# Reading a nanobody interface on NrdH-redoxin

Our target is NrdH-redoxin from Bacillales: MHKIILYTQPDCPPCEYSKLFLQEHGFDFEIKDIQKDPIAKKELIKKYQSFSTPTFIIDDSVIYGFDLEKITTALNIEV

Our starting binder is a nanobody: QVQLVESGGGSVQAGGSLRLSCAASGRTSSISHMAWFRQAPGKERENVAVIFVKTGYTYYAESVKGRFTISRDNAKNTVYLQMNSLKPEDTAVYYCAALARREGSTNPRDLKLYWGQGTQVTVSS

Predicted structure:
Amino acid sequence: MHKIILYTQPDCPPCEYSKLFLQEHGFDFEIKDIQKDPIAKKELIKKYQSFSTPTFIIDDSVIYGFDLEKITTALNIEV
Amino acid sequence: QVQLVESGGGSVQAGGSLRLSCAASGRTSSISHMAWFRQAPGKERENVAVIFVKTGYTYYAESVKGRFTISRDNAKNTVYLQMNSLKPEDTAVYYCAALARREGSTNPRDLKLYWGQGTQVTVSS
Repeated sequence: MHKIILYTQPDCPPCEYSKLFLQEHGFDFEIKDIQKDPIAKKELIKKYQSFSTPTFIIDDSVIYGFDLEKITTALNIEV
Repeated sequence: QVQLVESGGGSVQAGGSLRLSCAASGRTSSISHMAWFRQAPGKERENVAVIFVKTGYTYYAESVKGRFTISRDNAKNTVYLQMNSLKPEDTAVYYCAALARREGSTNPRDLKLYWGQGTQVTVSS
């Protein structure tokens, strides 16, 4: 079981694709919207050194944008 | 399982176009996503485009947005990458990939990412 956090914002089509990907394959995940939550925005920038959404936190991995190979590798999907 | 065969690679001058094809065979009904990746010499492999089989949604890397189009022919289990306005920095081996549920599994997380052998694209200035 993975700990998954997805950082998102409004008007972000890749963020929607990211949600659909995780939902389609039955992964549980937490969403943090950086426009609605200033703490989430600060966390994304300071802790994960990211200025973009989507950003996936999968256990110890930080993945910038929708990168299918990196996402599946972090989820222990055979590549 | 799933087998993927790419075709359509070759050499072209900058500003030109190429169309890559990827034919999927085997257990194609379990494919959830098909994608194109590329790897230039000395660089990490990068995700170029993805198509979501169920919804038809498409994703593109910023470096190719507006120039490349991924599409899929459901009847032939074939995905295409139309590459327009090619630049020398698009030179790479291009790989087709498919994400599919493993045979016999009812677990939606029991997936595998299948890869083709790659096709060379060379863009000269």

Residues are numbered sequentially along each chain, without an antibody numbering scheme. The structures are computed, and every verdict rests on a prediction about the interface, with no affinity measured.

Now the site. The nanobody's CDR1 and CDR2 face a helix of the target carrying Tyr17, Leu20, Phe21 and His25, along with its loop residue Phe66. The framework meets the target's Leu68, Glu69 and Lys70, and CDR3 reaches from its His25 to its tail, Ile77 to Val79. At each step we mutate the best design so far, which we call the template.

## 1. Tyr57Phe and Tyr59Ile

Introduced into the starting design, Tyr57Phe and Tyr59Ile produce a predicted gain in binding. In CDR2, Phe57 lies against the target's Tyr17 and Leu20, as the tyrosine did. Ile59 keeps contact with the target's Tyr17 and Phe66 but gives up a hydrogen bond to the Phe66 backbone. The binder's Thr58 also loses its backbone bond to Tyr17, while its Leu99 and Leu113 pick up the target's Leu68.

Nonpolar side chains plausibly suit this greasy surface, though we cannot credit either mutation alone. Both go into the template.

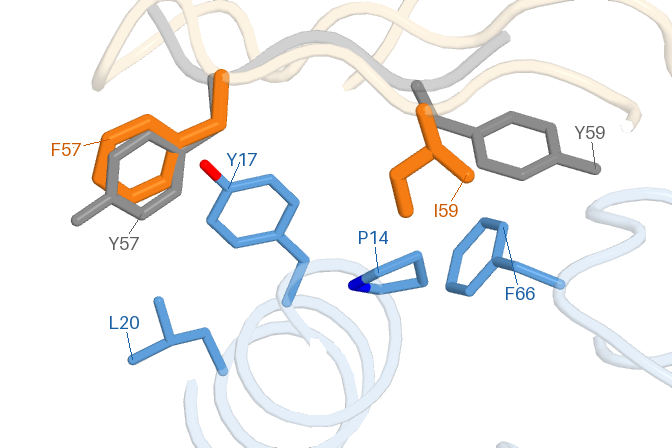
Tyr57Phe and Tyr59Ile beside the target's Pro14, Tyr17, Leu20 and Phe66, with old side chains gray, new ones orange and target residues blue. These views use one predicted model apiece and draw its polar contacts as dashes; only those that persist from model to model count as bonds in the text.

## 2. Leu99His and Leu111Tyr

Should the binder carry Leu99His and Leu111Tyr, its predicted affinity falls sharply. In CDR3, Leu99 rests on the target's Phe21, Leu68 and Thr72, and Leu111 on its His25 and Ile77. The variant docks differently, with His99 grazing the target's Pro14 and Tyr17, and Tyr111 against its Gly65. These more polar rings may fit the leucines' sites poorly, but either could be responsible. We keep the template.

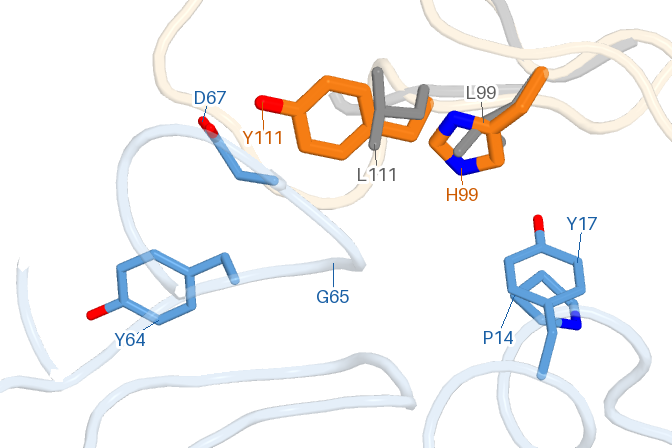
Leu99His and Leu111Tyr near the target's Pro14, Tyr17 and Gly65, with the old binder laid onto the new pose.

## 3. Leu113Asp

We compute Leu113Asp against the template, and the outcome is strongly negative for binding. Leu113, in CDR3, nestles among the target's Leu68, Glu69 and Val79, and its backbone hydrogen-bonds to that of Glu78. With aspartate, no reliable placement emerges. The likely trouble is lost hydrophobic contact, compounded by a negative charge near the target's glutamates.

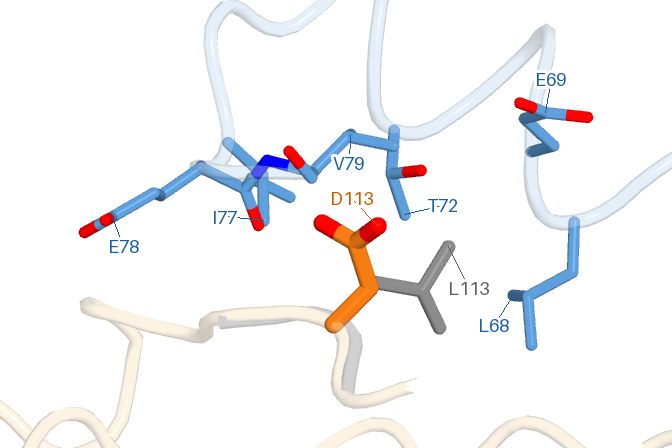
Leu113Asp near the target's Leu68, Glu69, Glu78 and Val79, with the variant laid onto the earlier pose.

## 4. Arg102Pro

The Arg102Pro mutation spares predicted affinity, leaving it about the same. This CDR3 arginine forms a salt bridge with the target's Glu78, whereas proline makes no lasting contact. Nearby, the binder's Leu111 trades the target's Ile77 for Phe27 and a backbone bond to Asn76. The bridge seems dispensable, perhaps because the binder's Lys112 also pairs with Glu78. With nothing gained, the arginine stays.

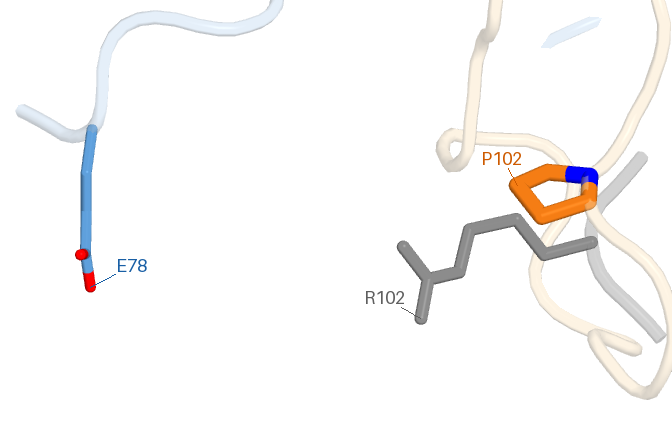
Arg102Pro beside the target's Glu78.

## 5. Leu111Phe and Leu113Phe

Introduced into the template, Leu111Phe and Leu113Phe produce a loss in predicted binding. The pose changes: Phe111 leaves the target's His25 and Ile77 and only brushes Gly65, while Phe113 moves from the target's tail to its Pro13, Pro14 and Tyr17. Both replacements are hydrophobic, which suggests that size or shape matters at one or both positions. Neither is kept.

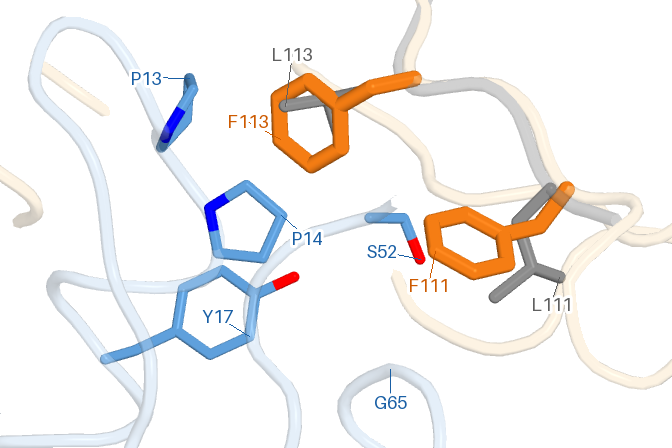
Leu111Phe and Leu113Phe near the target's Pro13, Pro14, Tyr17 and Gly65, with the old binder laid onto the new pose.

## 6. Thr55Tyr

Should the binder carry Thr55Tyr, its affinity is expected to rise. Threonine at this CDR2 position has no consistent partner. Tyrosine reaches the target's helix, leaning on Leu20 and hydrogen-bonding to Glu24, and the binder's Phe52 now meets Leu20 too. A ring tipped with a hydroxyl seems well matched to a leucine lying beside an acid. Tyr55 joins the template.

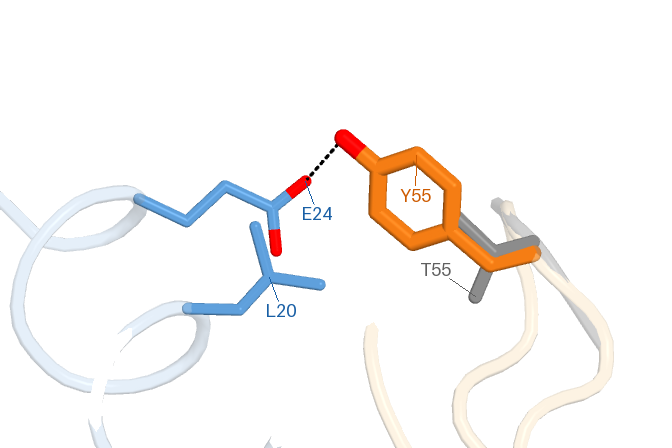
Thr55Tyr beside the target's Leu20 and Glu24.

## 7. Phe57Leu and Leu113Arg

Computed against the template, Phe57Leu with Leu113Arg comes out strongly negative for binding. Leu57 holds the target's Tyr17 but lets go of Leu20. Arg113 hydrogen-bonds to the target's Thr72, abandoning the leucine's nonpolar contacts and its backbone bond to Glu78. The binder's Lys112 also loses its salt bridge. Both sites give up hydrophobic contact, so we cannot divide the blame.

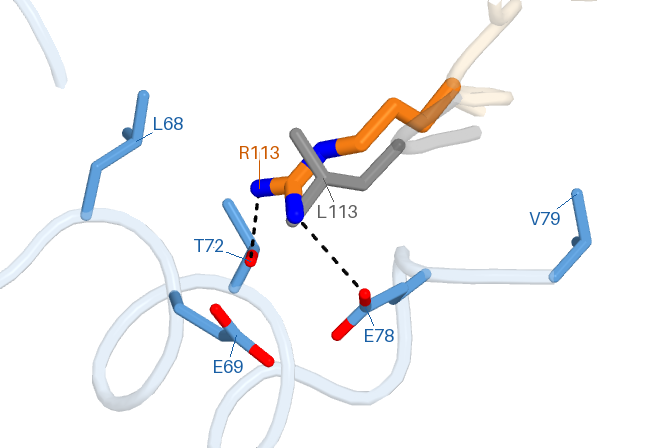
Leu113Arg near the target's Leu68, Glu69, Thr72, Glu78 and Val79.

## 8. Arg109Ile

The Arg109Ile mutation severely compromises predicted affinity. Arg109, in CDR3, lies along the target's loop at Gly26 and Phe27; isoleucine retains only Phe27. A short, branched side chain may lack the reach or polar tip this loop prefers, but so small a change in contacts does not fully explain the drop.

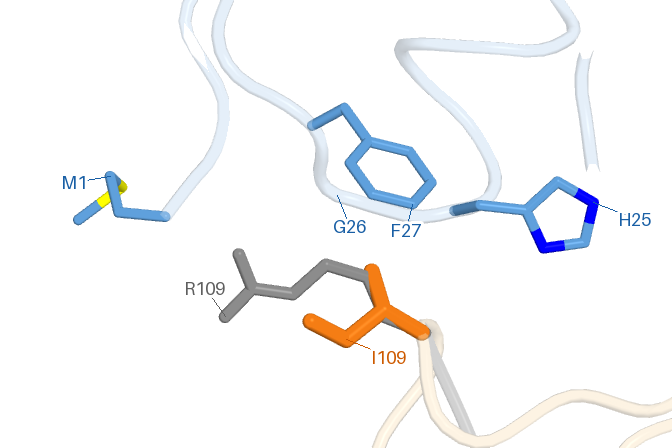
Arg109Ile beside the target's Met1, His25, Gly26 and Phe27.

## 9. Ser32Asp and Leu99Phe

Introduced into the template, Ser32Asp and Leu99Phe produce a large predicted loss in binding. Beforehand, Ser32 in CDR1 just skims the target's His25, and Leu99 sits against its Phe21, Leu68 and Thr72. Afterwards the complex is too uncertain for us to read contacts. The new charge, the added bulk or both could be at fault.

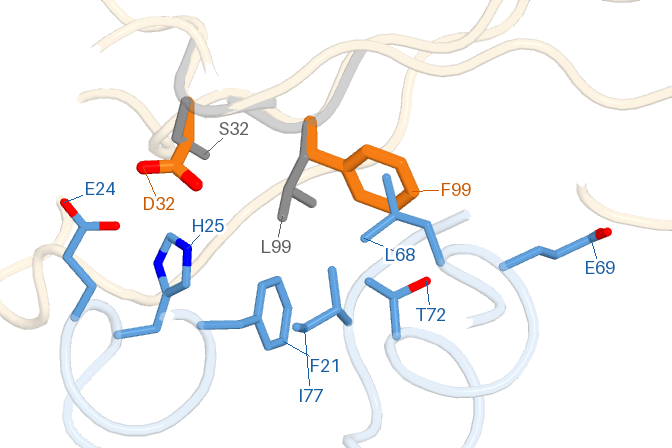
Ser32Asp and Leu99Phe near the target's Phe21, His25, Leu68 and Thr72, with the variant laid onto the earlier pose.

## 10. Lys112Tyr and Leu113Ser

Should the binder carry Lys112Tyr and Leu113Ser, its modelled affinity falls steeply. Tyrosine cannot reproduce the lysine's salt bridge to the target's Glu78, and serine is too small to cover the target's Leu68 and Val79 as leucine does. No dependable pose is found, so these explanations remain inferences, and we learn little about Lys112 by itself.

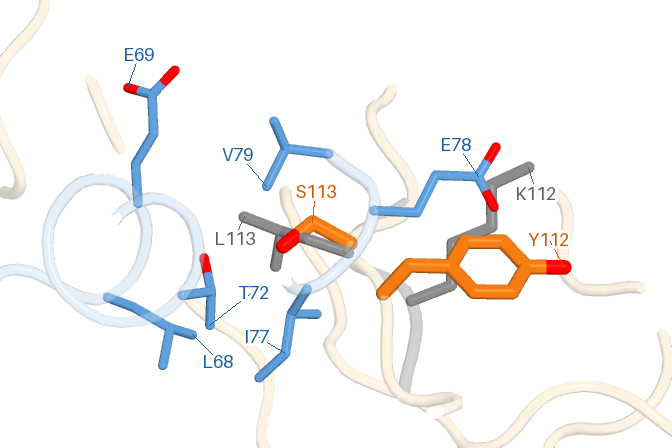
Lys112Tyr and Leu113Ser near the target's Leu68, Glu69, Glu78 and Val79, with the variant laid onto the earlier pose.

## 11. Arg109Tyr and Leu113Pro

For Arg109Tyr with Leu113Pro, the computed outcome against the template is heavily negative. Again the binder cannot be placed with any assurance. The pair removes the arginine from the target's Gly26 and Phe27, and the leucine from its tail. Proline also lacks a backbone NH, so it might disturb the pairing with the target's Glu78, though its effect is not isolated.

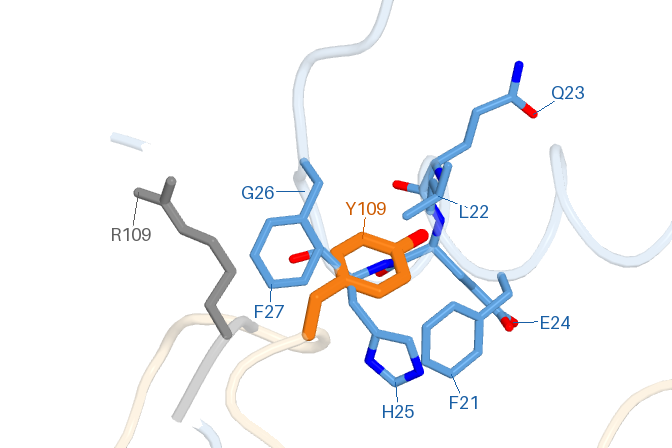
Arg109Tyr near the target's His25, Gly26 and Phe27, with the variant laid onto the earlier pose.

## 12. Ile59Asp

The Ile59Asp mutation badly compromises predicted affinity. In the current template, Ile59 covers the target's Pro14, Tyr17 and Phe66; aspartate touches only Pro14. The binder's Phe52 also slips off the target's Leu20 and Phe21. A carboxylate is costly to strip of water, and these rings probably offer little in return.

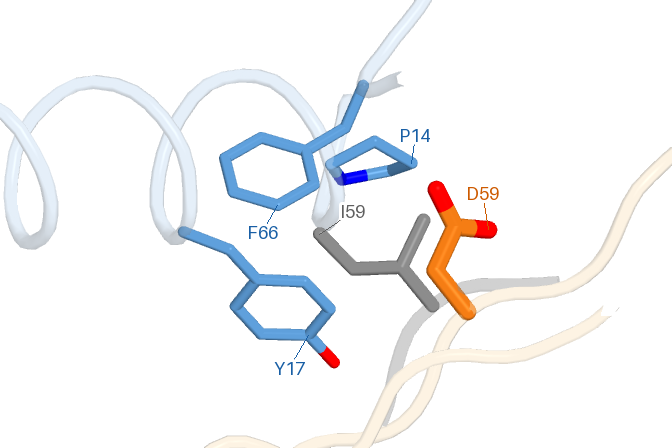
Ile59Asp beside the target's Pro14, Tyr17 and Phe66.

## 13. Ser32Glu

Introduced into the template, Ser32Glu produces a large loss in predicted binding. The serine's light touch on the target's His25 disappears, and glutamate finds no stable partner. The binder's His33 also loses His25, and its Asn47 loses a hydrogen bond to the target's Leu68 backbone. Together with step 9, this hints that an acid is unwelcome here, though the contacts do not show why the cost is so high.

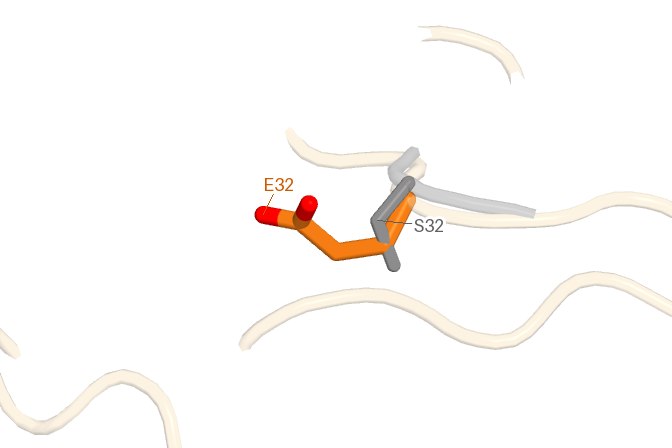
Ser32Glu, with the old binder laid onto the new pose and no target residue close enough to draw.

## 14. Leu113Lys

Should the binder carry Leu113Lys, its affinity is predicted to fall a long way. Lysine preserves the backbone bond to the target's Glu78, still touches Val79, and adds hydrogen bonds to Thr72 and Thr73. Yet it leaves the target's Leu68 and Glu69, and the binder's Leu99 loses Leu68 too. Polar bonds apparently cannot replace the leucine's snug fit, a reading consistent with every replacement we have seen here.

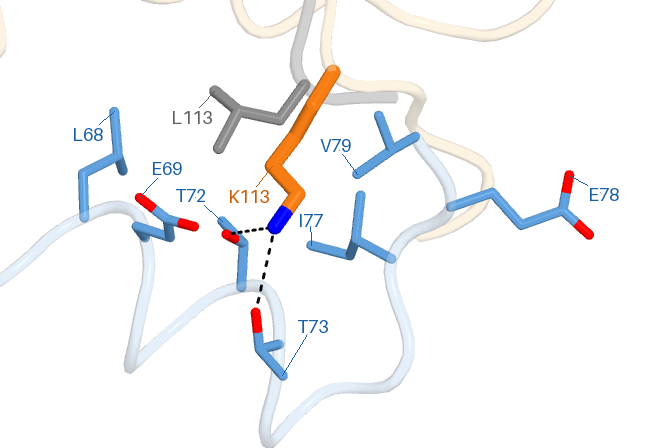
Leu113Lys among the target's Leu68, Glu69, Thr72, Thr73, Glu78 and Val79.

## 15. Ala35Leu

Computed against the template, Ala35Leu is strongly negative for binding. Alanine, in CDR1, scarcely reaches the target's Leu68, and leucine makes firmer contact. But the framework pays: the binder's Phe37 loses Leu68, its Glu44 loses the salt bridge to Lys70, and its Asn47 no longer rests against Asp67. The extra bulk probably wedges the surfaces apart.

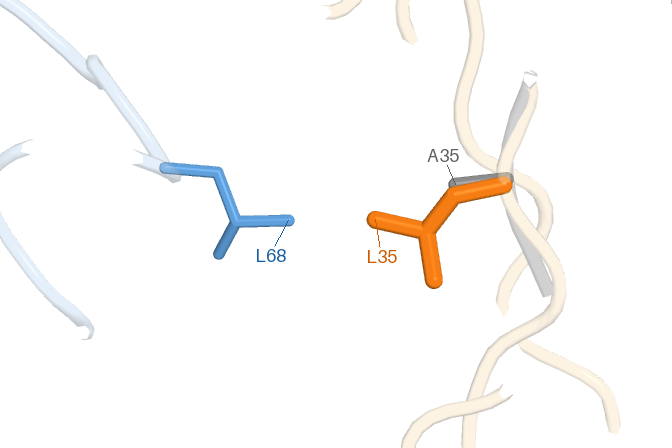
Ala35Leu beside the target's Leu68, with the old binder laid onto the new pose.

## 16. Arg109Phe

The Arg109Phe mutation compromises predicted affinity. Where arginine follows the target's Gly26 and Phe27, the ring settles on His25 and Gly26, and the binder's Pro108 loses its own contact with His25. As with isoleucine, a nonpolar side chain seems an incomplete substitute for arginine's long, polar one. The template stands.

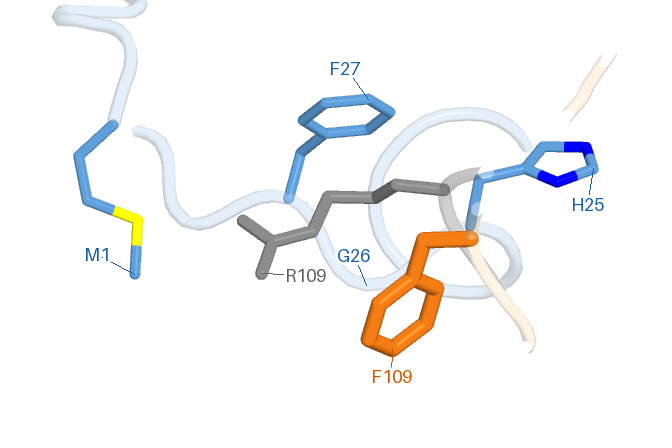
Arg109Phe beside the target's Met1, His25, Gly26 and Phe27.

## 17. His33Asp

Introduced into the template, His33Asp produces a gain in predicted binding. In CDR1, histidine simply rests against the target's Phe21 and His25. Aspartate keeps Phe21 and hydrogen-bonds to both Tyr17 and His25. The binder's Ser32 now bonds to His25 and its Ile51 backbone to Tyr17, although its Phe52 loses the target's Phe66.

Unlike glutamate next door, this acid finds hydrogen-bond donors within reach, which probably explains the benefit. We keep it.

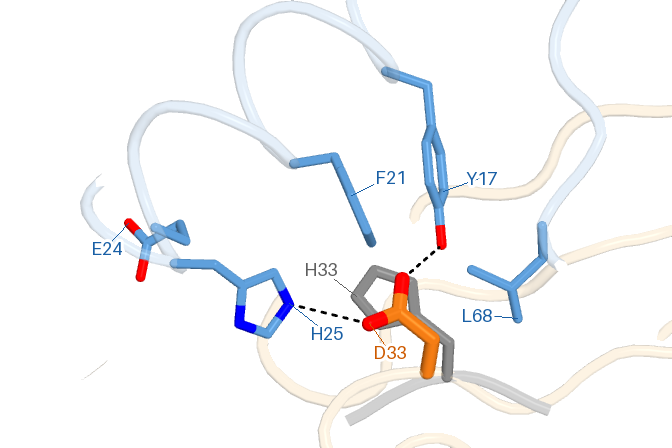
His33Asp among the target's Tyr17, Phe21, Glu24, His25 and Leu68.

## What this target wants

The best design carries His33Asp, Thr55Tyr, Tyr57Phe and Tyr59Ile. It has a confidently modelled interface and is predicted to bind far better than the start.

Here is its sequence: QVQLVESGGGSVQAGGSLRLSCAASGRTSSISDMAWFRQAPGKERENVAVIFVKYGFTIYAESVKGRFTISRDNAKNTVYLQMNSLKPEDTAVYYCAALARREGSTNPRDLKLYWGQGTQVTVSS

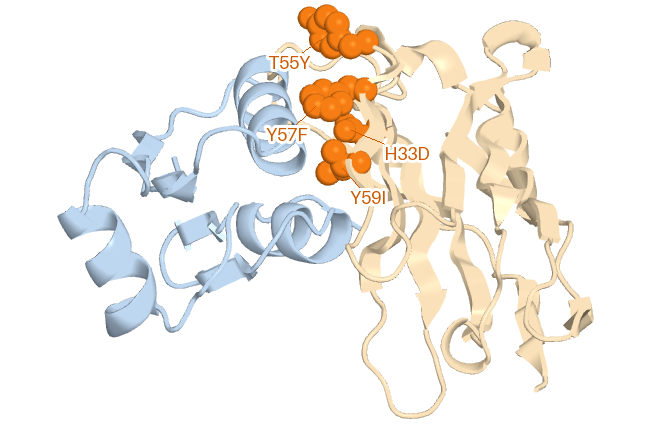
The whole final complex, with the target pale blue, the binder pale orange and the side chains that differ from the start as orange spheres.

Along the target's helix, the predictions favor hydrophobic cover with well-placed polar partners. The binder's Phe52, Phe57 and Ile59 surround the target's Tyr17, its Tyr55 spans Leu20 and Glu24, and its Asp33 bonds to Tyr17 and His25.

In CDR3, they favor leucine at 113, against the target's Leu68 and Val79, and arginine at 109, along Gly26 and Phe27. The binder's Leu99, Leu111 and Lys112 also look worth keeping, though we change them only in pairs, while Arg102 appears replaceable. A small alanine at 35 seems to leave room for the framework to meet the target's Asp67 to Lys70.

What the predictions advise avoiding in the binder is charge at 113, an acid at 32 or 59, extra bulk at 35 and a nonpolar replacement at 109.